The target is a winged helix-turn-helix domain-containing protein from Streptomyces, possibly just one domain of it: MRSDGLMRLLGRTRASVLTQVARHRTQTTSDVANATGITLPSASYQLGVLRDGGLVASRRAGQYVQHSLTALGHRLLDADTGDAIGFRRDTEALV

The starting binder is an antibody Fv: VH: QVQLVESGPGRVKPSQTLSLTCTVSGDSISRGLLVWNWIRQPAGKELEWIGRIFFNGITKYNPSLKSRVTISVDRSKNEFSLTLNSVTAADTAVYFCGRAFLGKGLVYWGQGTLVTVSS VL: AIQMTQSPSTLSASVGDRVTITCRASQDIDDLLAWYQQKPGKAPKLLIYDADSLASGVPTRFSGSGSGTEFTLTISSLQPDDFASYYCQQNFIPWTFGRGTKVEIK

Structure prediction before any mutation:
């Protein structure tokens, strides 16, 4: 149920990327690419959109950039029962 | 009902600044996860993405236009705007505003407004 | 920027025909491709996103396929409302569009 709704909202690939970031405390772009089966440029792009949208935060940790969910990102993933009015309108517009 | 309407001058002289406004009704410009875009289409040519502004104010611009373009939001009027400096005849096009969810394709479009750059 | 090569540029067809339009990307874009329909004087209408996902309200005769660098839009049985121009768009920044395919009545 949750992953189906998320796929309709974000599309198949972006939903997979967001879910992968949620699985671990931190992940590199390469970790995300490998786990989701997409190219490194595609993973970097997806994470960039999620970051610009406020769902993912990125920080330098030594020589690597690591990605994690923001509070908003956690709320989106936990929103099986969600902010019904806003997300329902946007979901209907996308699907 | 979400509606987007472009407004602004139909003609701009070379070297001047093009300013357009997109007025949004039936939705809030501040609603989360929405992305507001400007796109243009010269007569008989493909669409060209100009840039976008996210609900949280983050902007992205086409690198080909980045030095000349600004996109901004007026939350109190429920509008977003395009400013393009130093225009030339190459900037003549139909300009569209559009709403996308988190950078996906554009489902909601304005009807478009023709801007002609000429003396 | 990623170039999109769309073919054919013009296609003549009759109602009921199966129509196929292709786009090739200058680099691997995974499934990050959309298809739009545009009629003269109108804004584009989104048909397909993520290469193969049908947008809300779009008739099922439209379908998309492909990944990587080669993508196809198919109209299984062309209807009178389908005579229009069609554009592909890749979703990396900056967005870039194909030059379009005009589908004309034969």
């Amino acid at each position: 149920m949750r992953s189906d709704g998320l796929m309709r909202l974000l599309g198949r690939t972006r939903a997979s990327v967001l879910t992968q970031v949620a699985r671990h405390r931190t992940q590199t772009t390469s970790d995300v690419a490998n786990a989701t089966g997409i190219t490194l440029p595609s993973a970097s792009y997806q994470l960039g959109v999620l970051r610009d949208g406020g769902l993912v935060a990125s920080r330098r940790a030594g020589q690597y950039v690591q990605h994690s969910l923001t509070a908003l990102g956690h709320r989106l993933l936990d929103a099986d029962t969600g902010d019904a009015i806003g997300f329902r309108r946007d979901t209907e517009a996308l699907v | 009902q979400v509606q987007l309407v472009e407004s602004g001058p139909g003609r701009v002289k070379p070297s001047q600044t093009l300013s357009l406004t997109c007025t949004v009704s039936g939705d809030s410009i501040s609603r989360g996860l929405l992305v507001w875009n400007w796109i243009r289409q010269p007569a008989g040519k493909e669409l060209e993405w100009i840039g976008r502004i996210f609900f949280n104010g983050i902007t992205k611009y086409n690198p080909s236009l980045k030095s000349r373009v600004t996109i901004s939001v007026d939350r109190s009027k429920n509008e977003f705007s395009l400013t393009l400096n130093s225009v030339t005849a190459a900037d003549t096009a139909v300009y569209f505003c559009g709403r996308a969810f988190l950078g996906k394709g554009l489902v909601y479009w304005g009807q478009g407004t023709l801007v002609t750059v000429s003396s | 920027a990623i170039q999109m090569t769309q073919s054919p540029s013009t296609l003549s067809a009759s109602v009921g025909d199966r129509v196929t339009i292709t786009c090739r990307a200058s680099q691997d874009i995974d499934d990050l491709l959309a298809w739009y329909q545009q009629k003269p004087g109108k804004a584009p209408k989104l048909l397909i996103y993520d290469a193969d996902s049908l947008a809300s309200g779009v008739p099922t005769r439209f379908s998309g396929s492909g990944s990587g660098t080669e993508f196809t839009l198919t109209i299984s049985s062309l209807q009178p409302d389908d005579f229009a121009s069609y554009y592909c768009q890749q979703n990396f920044i900056p967005w870039t569009f194909g030059r379009g395919t005009k589908v004309e009545i034969k």

Binder residues are marked VH or VL and numbered sequentially along each chain, not by an antibody scheme. Unmarked residues are the target's. All structures and binding outcomes are predictions from a modelled interface, not measurements.

The site is largely helical. VL faces a polar patch around R12, T13, S42 and Y45. The VH loops cover hydrophobic L9, L10, V49, L55 and F87, with positively charged R14 nearby, while CDR-H2 sits against target D52 and G53. Both chains reach the target's tail, which ends at V95. Each mutant is made from the template, the best design so far, and compared with it.

## Mutant 1: both chains

VH L34->N + VH V107->A + VL D52->Q + VL N91->V is predicted to bind far more weakly, so the starting design remains the template. There, VL D52 forms a salt bridge with R12 and the VL N91 backbone hydrogen-bonds to Y45. VH V107 grazes A93 and L94, and VH L34 has no consistent target contact. The mutant cannot be placed reliably on the target, and no single edit can be blamed.

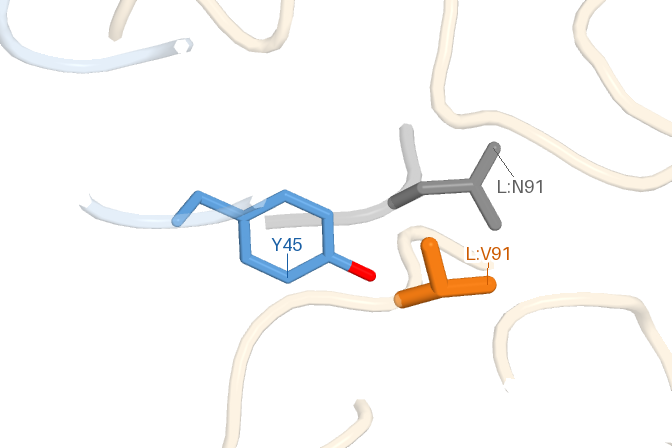
VL N91->V beside Y45, with the old side chain gray, the new one orange and the target blue. Dashes in these pictures mark polar contacts in a single prediction; the text follows the consensus of the predictions, so the two can differ.

## Mutant 2: CDR-H2, H3 and L1

With VH F55->Y + VH K104->N + VL D31->F + VL L32->N, computed binding goes up, and all four edits enter the template. VH Y55 stays against G53 and adds a hydrogen bond to its backbone. VH N104 trades contact with L10 and G11 for a hydrogen bond to R14 and contact with V95. VL N32 remains on Y45 and also bonds to Q46, whereas VL F31 gives up the R12 salt bridge and T13 hydrogen bond. The new bonds may outweigh those losses, but the credit belongs to the set.

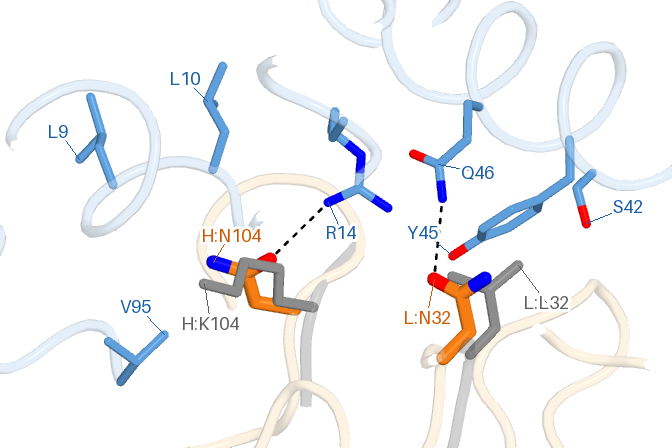
VH K104->N + VL L32->N among L10, R14, Y45, Q46 and V95.

## Mutant 3: arginine at VL 92

VL F92->R makes the modelled interaction much weaker and is dropped. The phenylalanine lies against S42 and Y45, while arginine keeps only Y45. VH N104 also loses its bond to R14, although some packing appears elsewhere. A long, positive side chain may be a poor match for a surface already carrying R12 and R14.

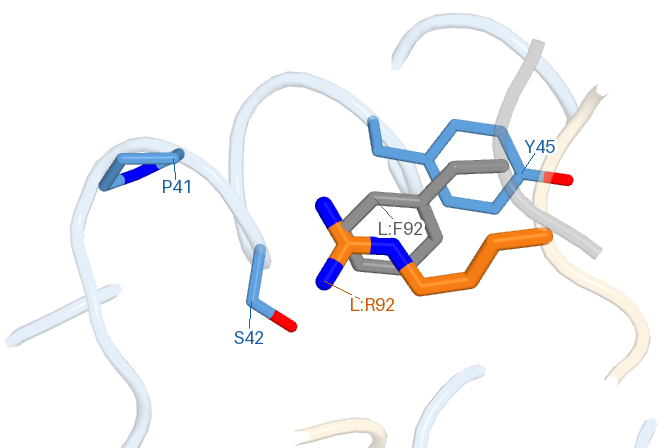
VL F92->R beside P41, S42 and Y45.

## Mutant 4: isoleucine at VL 91

VL N91->I lowers computed binding, so the template stands. Both residues rest on Y45 and hydrogen-bond to it through their backbone. Packing shifts elsewhere, with V95 passing from VL Y49 to VL S56, but the contacts do not explain the decline.

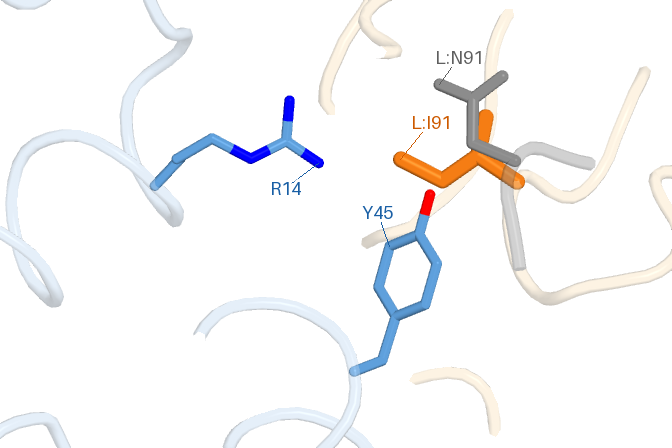
VL N91->I with R14 and Y45.

## Mutant 5: CDR-H3 and L3

VH G103->D + VL I93->G is predicted to bind more tightly and becomes the template. Where VH G103 only brushes R14, Y45 and V49, aspartate forms a salt bridge with R14, hydrogen-bonds to Y45 and sits against V49. VL I93 has no lasting contact, but glycine bonds to Y45 through its backbone, perhaps helped by its flexibility. Nearby, VL D30 and VL N32 switch their hydrogen bonds to T13, and VL N91 loses its bond to Y45. The edits' shares of the gain cannot be separated.

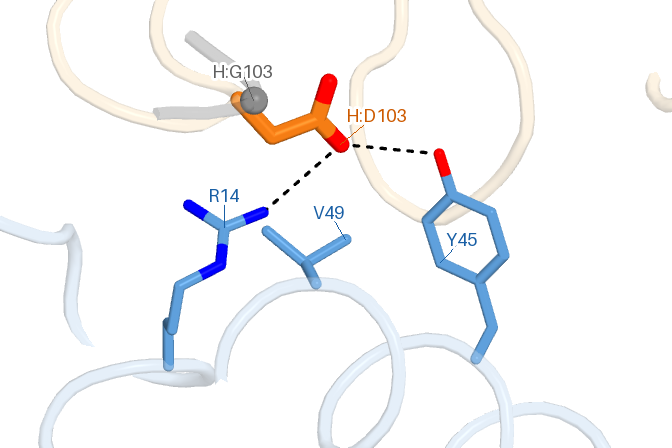
VH G103->D among R14, Y45 and V49.

## Mutant 6: CDR-H3 and L2

With VH F101->A + VH N104->Y + VH Y108->H + VL D50->W, computed binding falls steeply, and nothing is kept. In the template, VH F101 nestles against L9, L10 and F87, VH N104 bonds to R14 and the L9 backbone, and VH Y108 touches E92. VL D50 holds R12 by a salt bridge and hydrogen bonds. The mutant has no dependable modelled position. Lost hydrophobic bulk and large rings in place of small polar groups are both plausible causes.

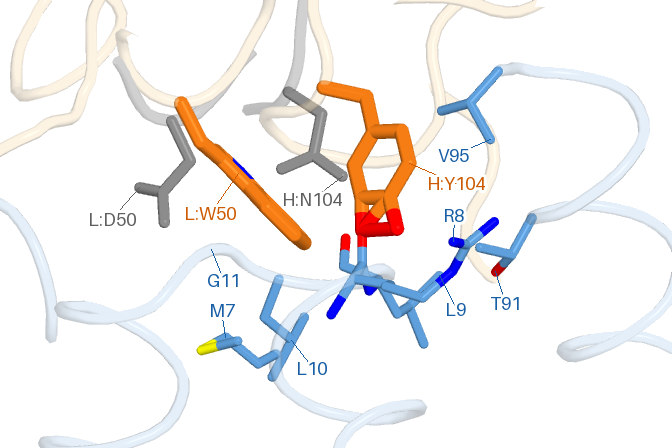
VH N104->Y + VL D50->W near L9, L10, G11 and V95.

## Mutant 7: tryptophan at VL 31

VL F31->W leaves predicted binding about the same, and phenylalanine stays. Either ring lies against R12, as aromatic rings often do with arginine, and the larger one finds no new partner.

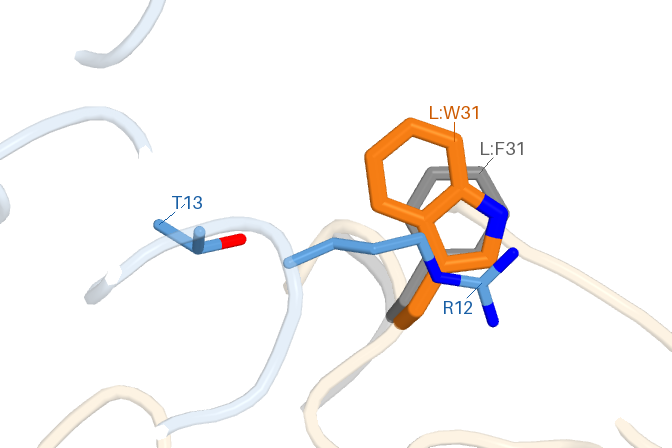
VL F31->W beside R12 and T13.

## Mutant 8: near the target's tail

For VH R99->K + VL S56->F, the modelled interaction is essentially unchanged, and neither edit is adopted. Lysine loses the arginine's salt bridge to E92. VL F56 turns a glancing contact with V95 into packing and a hydrogen bond between backbones, while VH N104 lets go of R14. These gains and losses may cancel, or each may matter little.

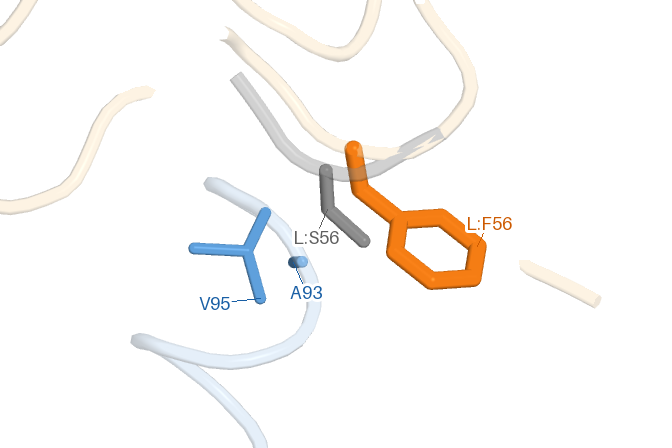
VL S56->F near A93 and V95.

## Mutant 9: threonine at VL 52

With VL D52->T, computed binding holds level, so the template keeps aspartate. The salt bridge to R12 becomes a hydrogen bond, suggesting that a neutral polar partner is enough here.

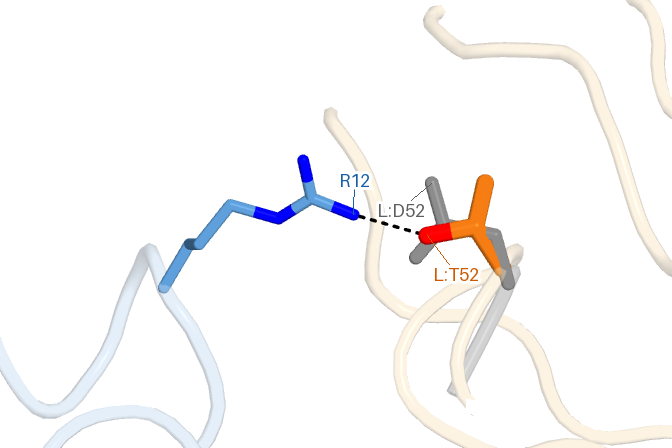
VL D52->T beside R12.

## Mutant 10: histidine at VH 108

VH Y108->H is predicted to bind about as tightly as the template and is not retained. Tyrosine rests against E92, whereas histidine only skims A93, and the bond from VH N104 to R14 disappears. This edit alone therefore does not account for mutant 6.

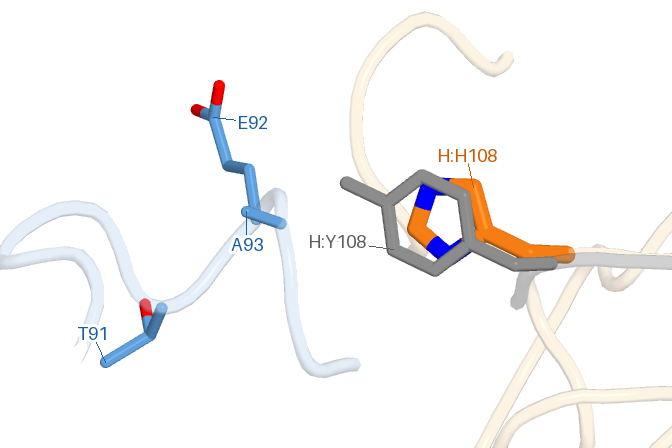
VH Y108->H near T91, E92 and A93.

## Mutant 11: isoleucine at VH 103

VH D103->I makes no clear difference to computed binding, and aspartate remains. Isoleucine gives up the R14 salt bridge and Y45 hydrogen bond but fits against R14 and V49. The VL N91 backbone gains a bond to R14 as VL G93 loses its bond to Y45. Charge thus seems dispensable here, perhaps because packing and neighbouring bonds compensate.

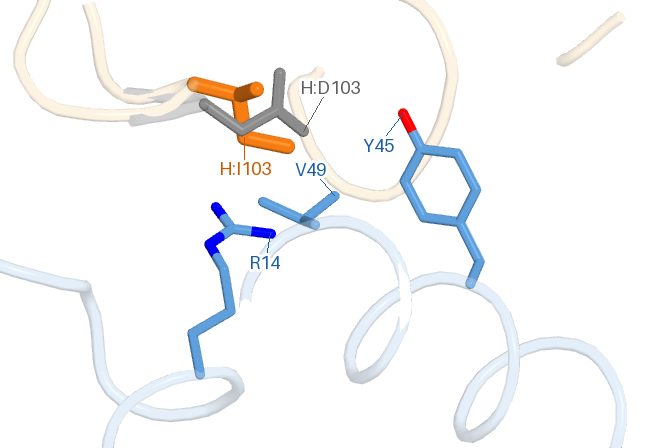
VH D103->I among R14, Y45 and V49.

## Mutant 12: asparagine at VL 92

With VL F92->N, the modelled interaction gets stronger, and the edit joins the template. Phenylalanine contacts T13, I38 and S42 and bonds to Q46 through its backbone. Asparagine stays against S42 and hydrogen-bonds to both S42 and Q46. A compact amide, able to donate and accept hydrogen bonds, probably suits this polar helix face better than a ring or the long, charged arginine.

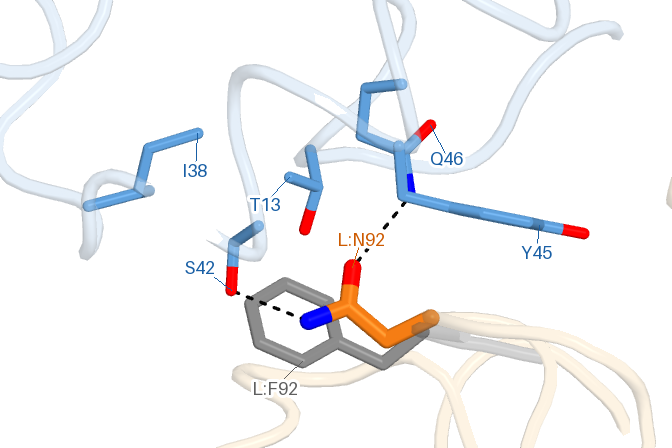
VL F92->N with T13, I38, S42, Y45 and Q46.

## Mutant 13: CDR-H3, L1 and L3

VH D103->N + VL Q27->L + VL N32->F + VL N92->G is predicted to bind more weakly and is set aside. VH N103 meets R14 with a hydrogen bond instead of a salt bridge and loses Y45. VL F32 replaces the T13 hydrogen bond with packing against T13, S42 and Q46. VL G92 loses the bonds to S42 and Q46, and VL L27 loses a faint contact with P41. Since VH 103 tolerates isoleucine, the lost VL bonds are the likelier cause, though no edit is isolated.

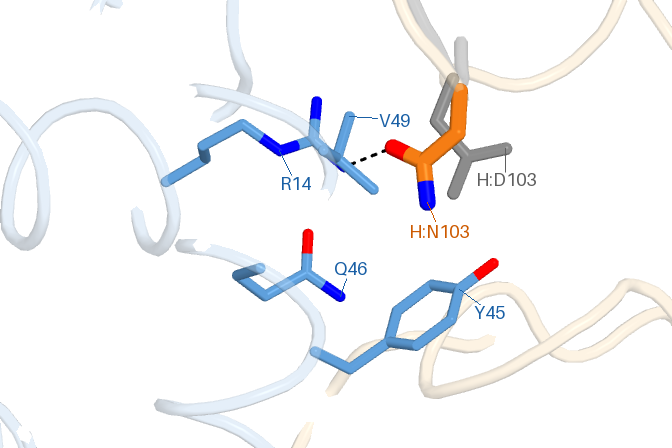
VH D103->N with R14, Y45, Q46 and V49.

## Mutant 14: CDR-H1 and H3

VH L33->N + VH L102->R sends computed binding sharply down, and both leucines stay. In the template, VH L33 sits against L55, L72 and F87, while VH L102 lightly touches L10, R14, V49, G53 and L55. No trustworthy complex emerges for the mutant. Polar groups on this hydrophobic patch, or a positive charge near R14, could be responsible.

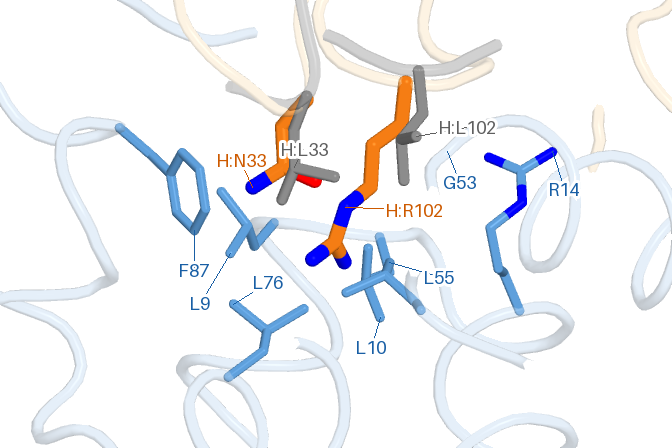
VH L33->N + VH L102->R laid onto the template's pose, near L10, R14, L55 and F87.

## Mutant 15: leucine at VH 108

After VH Y108->L, predicted binding is much the same, and the template is unchanged. Tyrosine now only grazes A93, and leucine makes no persistent contact. Together with the histidine result, this suggests a peripheral position.

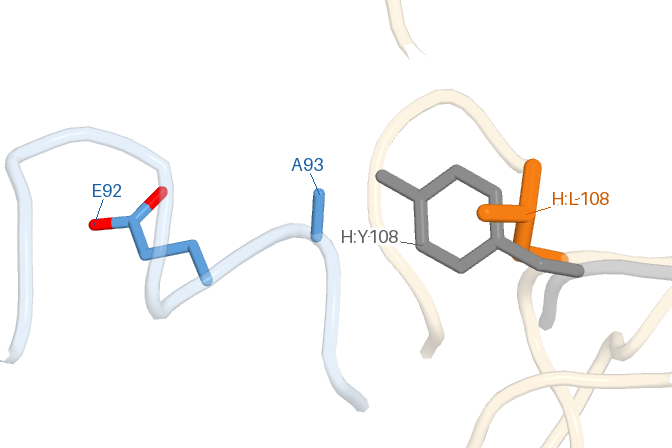
VH Y108->L near E92 and A93.

## What the target wants from a binder

The best design is mutant 12, predicted to bind far more tightly than the start, with a confidently modelled interface. It carries VH F55->Y + VH G103->D + VH K104->N + VL D31->F + VL L32->N + VL F92->N + VL I93->G.

Its sequence is: VH: QVQLVESGPGRVKPSQTLSLTCTVSGDSISRGLLVWNWIRQPAGKELEWIGRIFYNGITKYNPSLKSRVTISVDRSKNEFSLTLNSVTAADTAVYFCGRAFLDNGLVYWGQGTLVTVSS VL: AIQMTQSPSTLSASVGDRVTITCRASQDIDFNLAWYQQKPGKAPKLLIYDADSLASGVPTRFSGSGSGTEFTLTISSLQPDDFASYYCQQNNGPWTFGRGTKVEIK

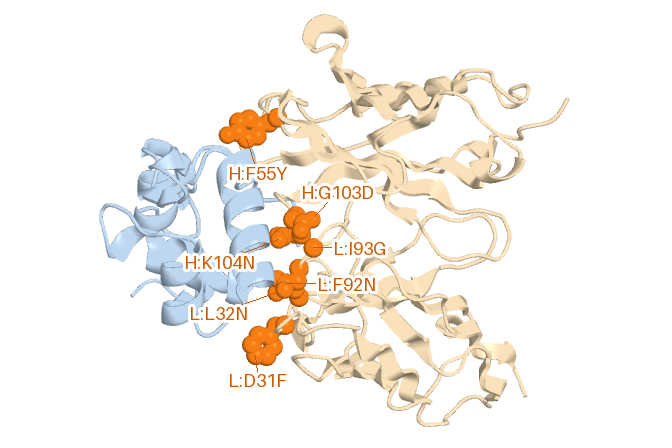
The whole final complex, with the target pale blue, the binder pale orange and side chains that differ from the start as orange spheres.

The predictions favor compact hydrogen-bonding residues on the polar patch. VL N92, facing S42 and Q46, is the only gain traced to a single edit. VL N32 at T13, VL D50 at R12, VL G93 at Y45 and VH N104 at R14 fit the pattern, but were changed only in groups.

They also favor hydrophobic side chains at VH 33, VH 101 and VH 102, over L9, L10, L55 and F87, again on grouped evidence. CDR-H2 holds target D52 and G53, including a salt bridge from the untested VH K60 and a hydrogen bond from VH Y55.

Computed binding tolerates aspartate or isoleucine at VH 103, phenylalanine or tryptophan at VL 31, aspartate or threonine at VL 52, and tyrosine, histidine or leucine at VH 108. The predictions argue against arginine at VL 92 and isoleucine at VL 91 and, less directly, against stripping the hydrophobic VH contacts or putting bulky rings at VL 32, VL 50 and VH 104.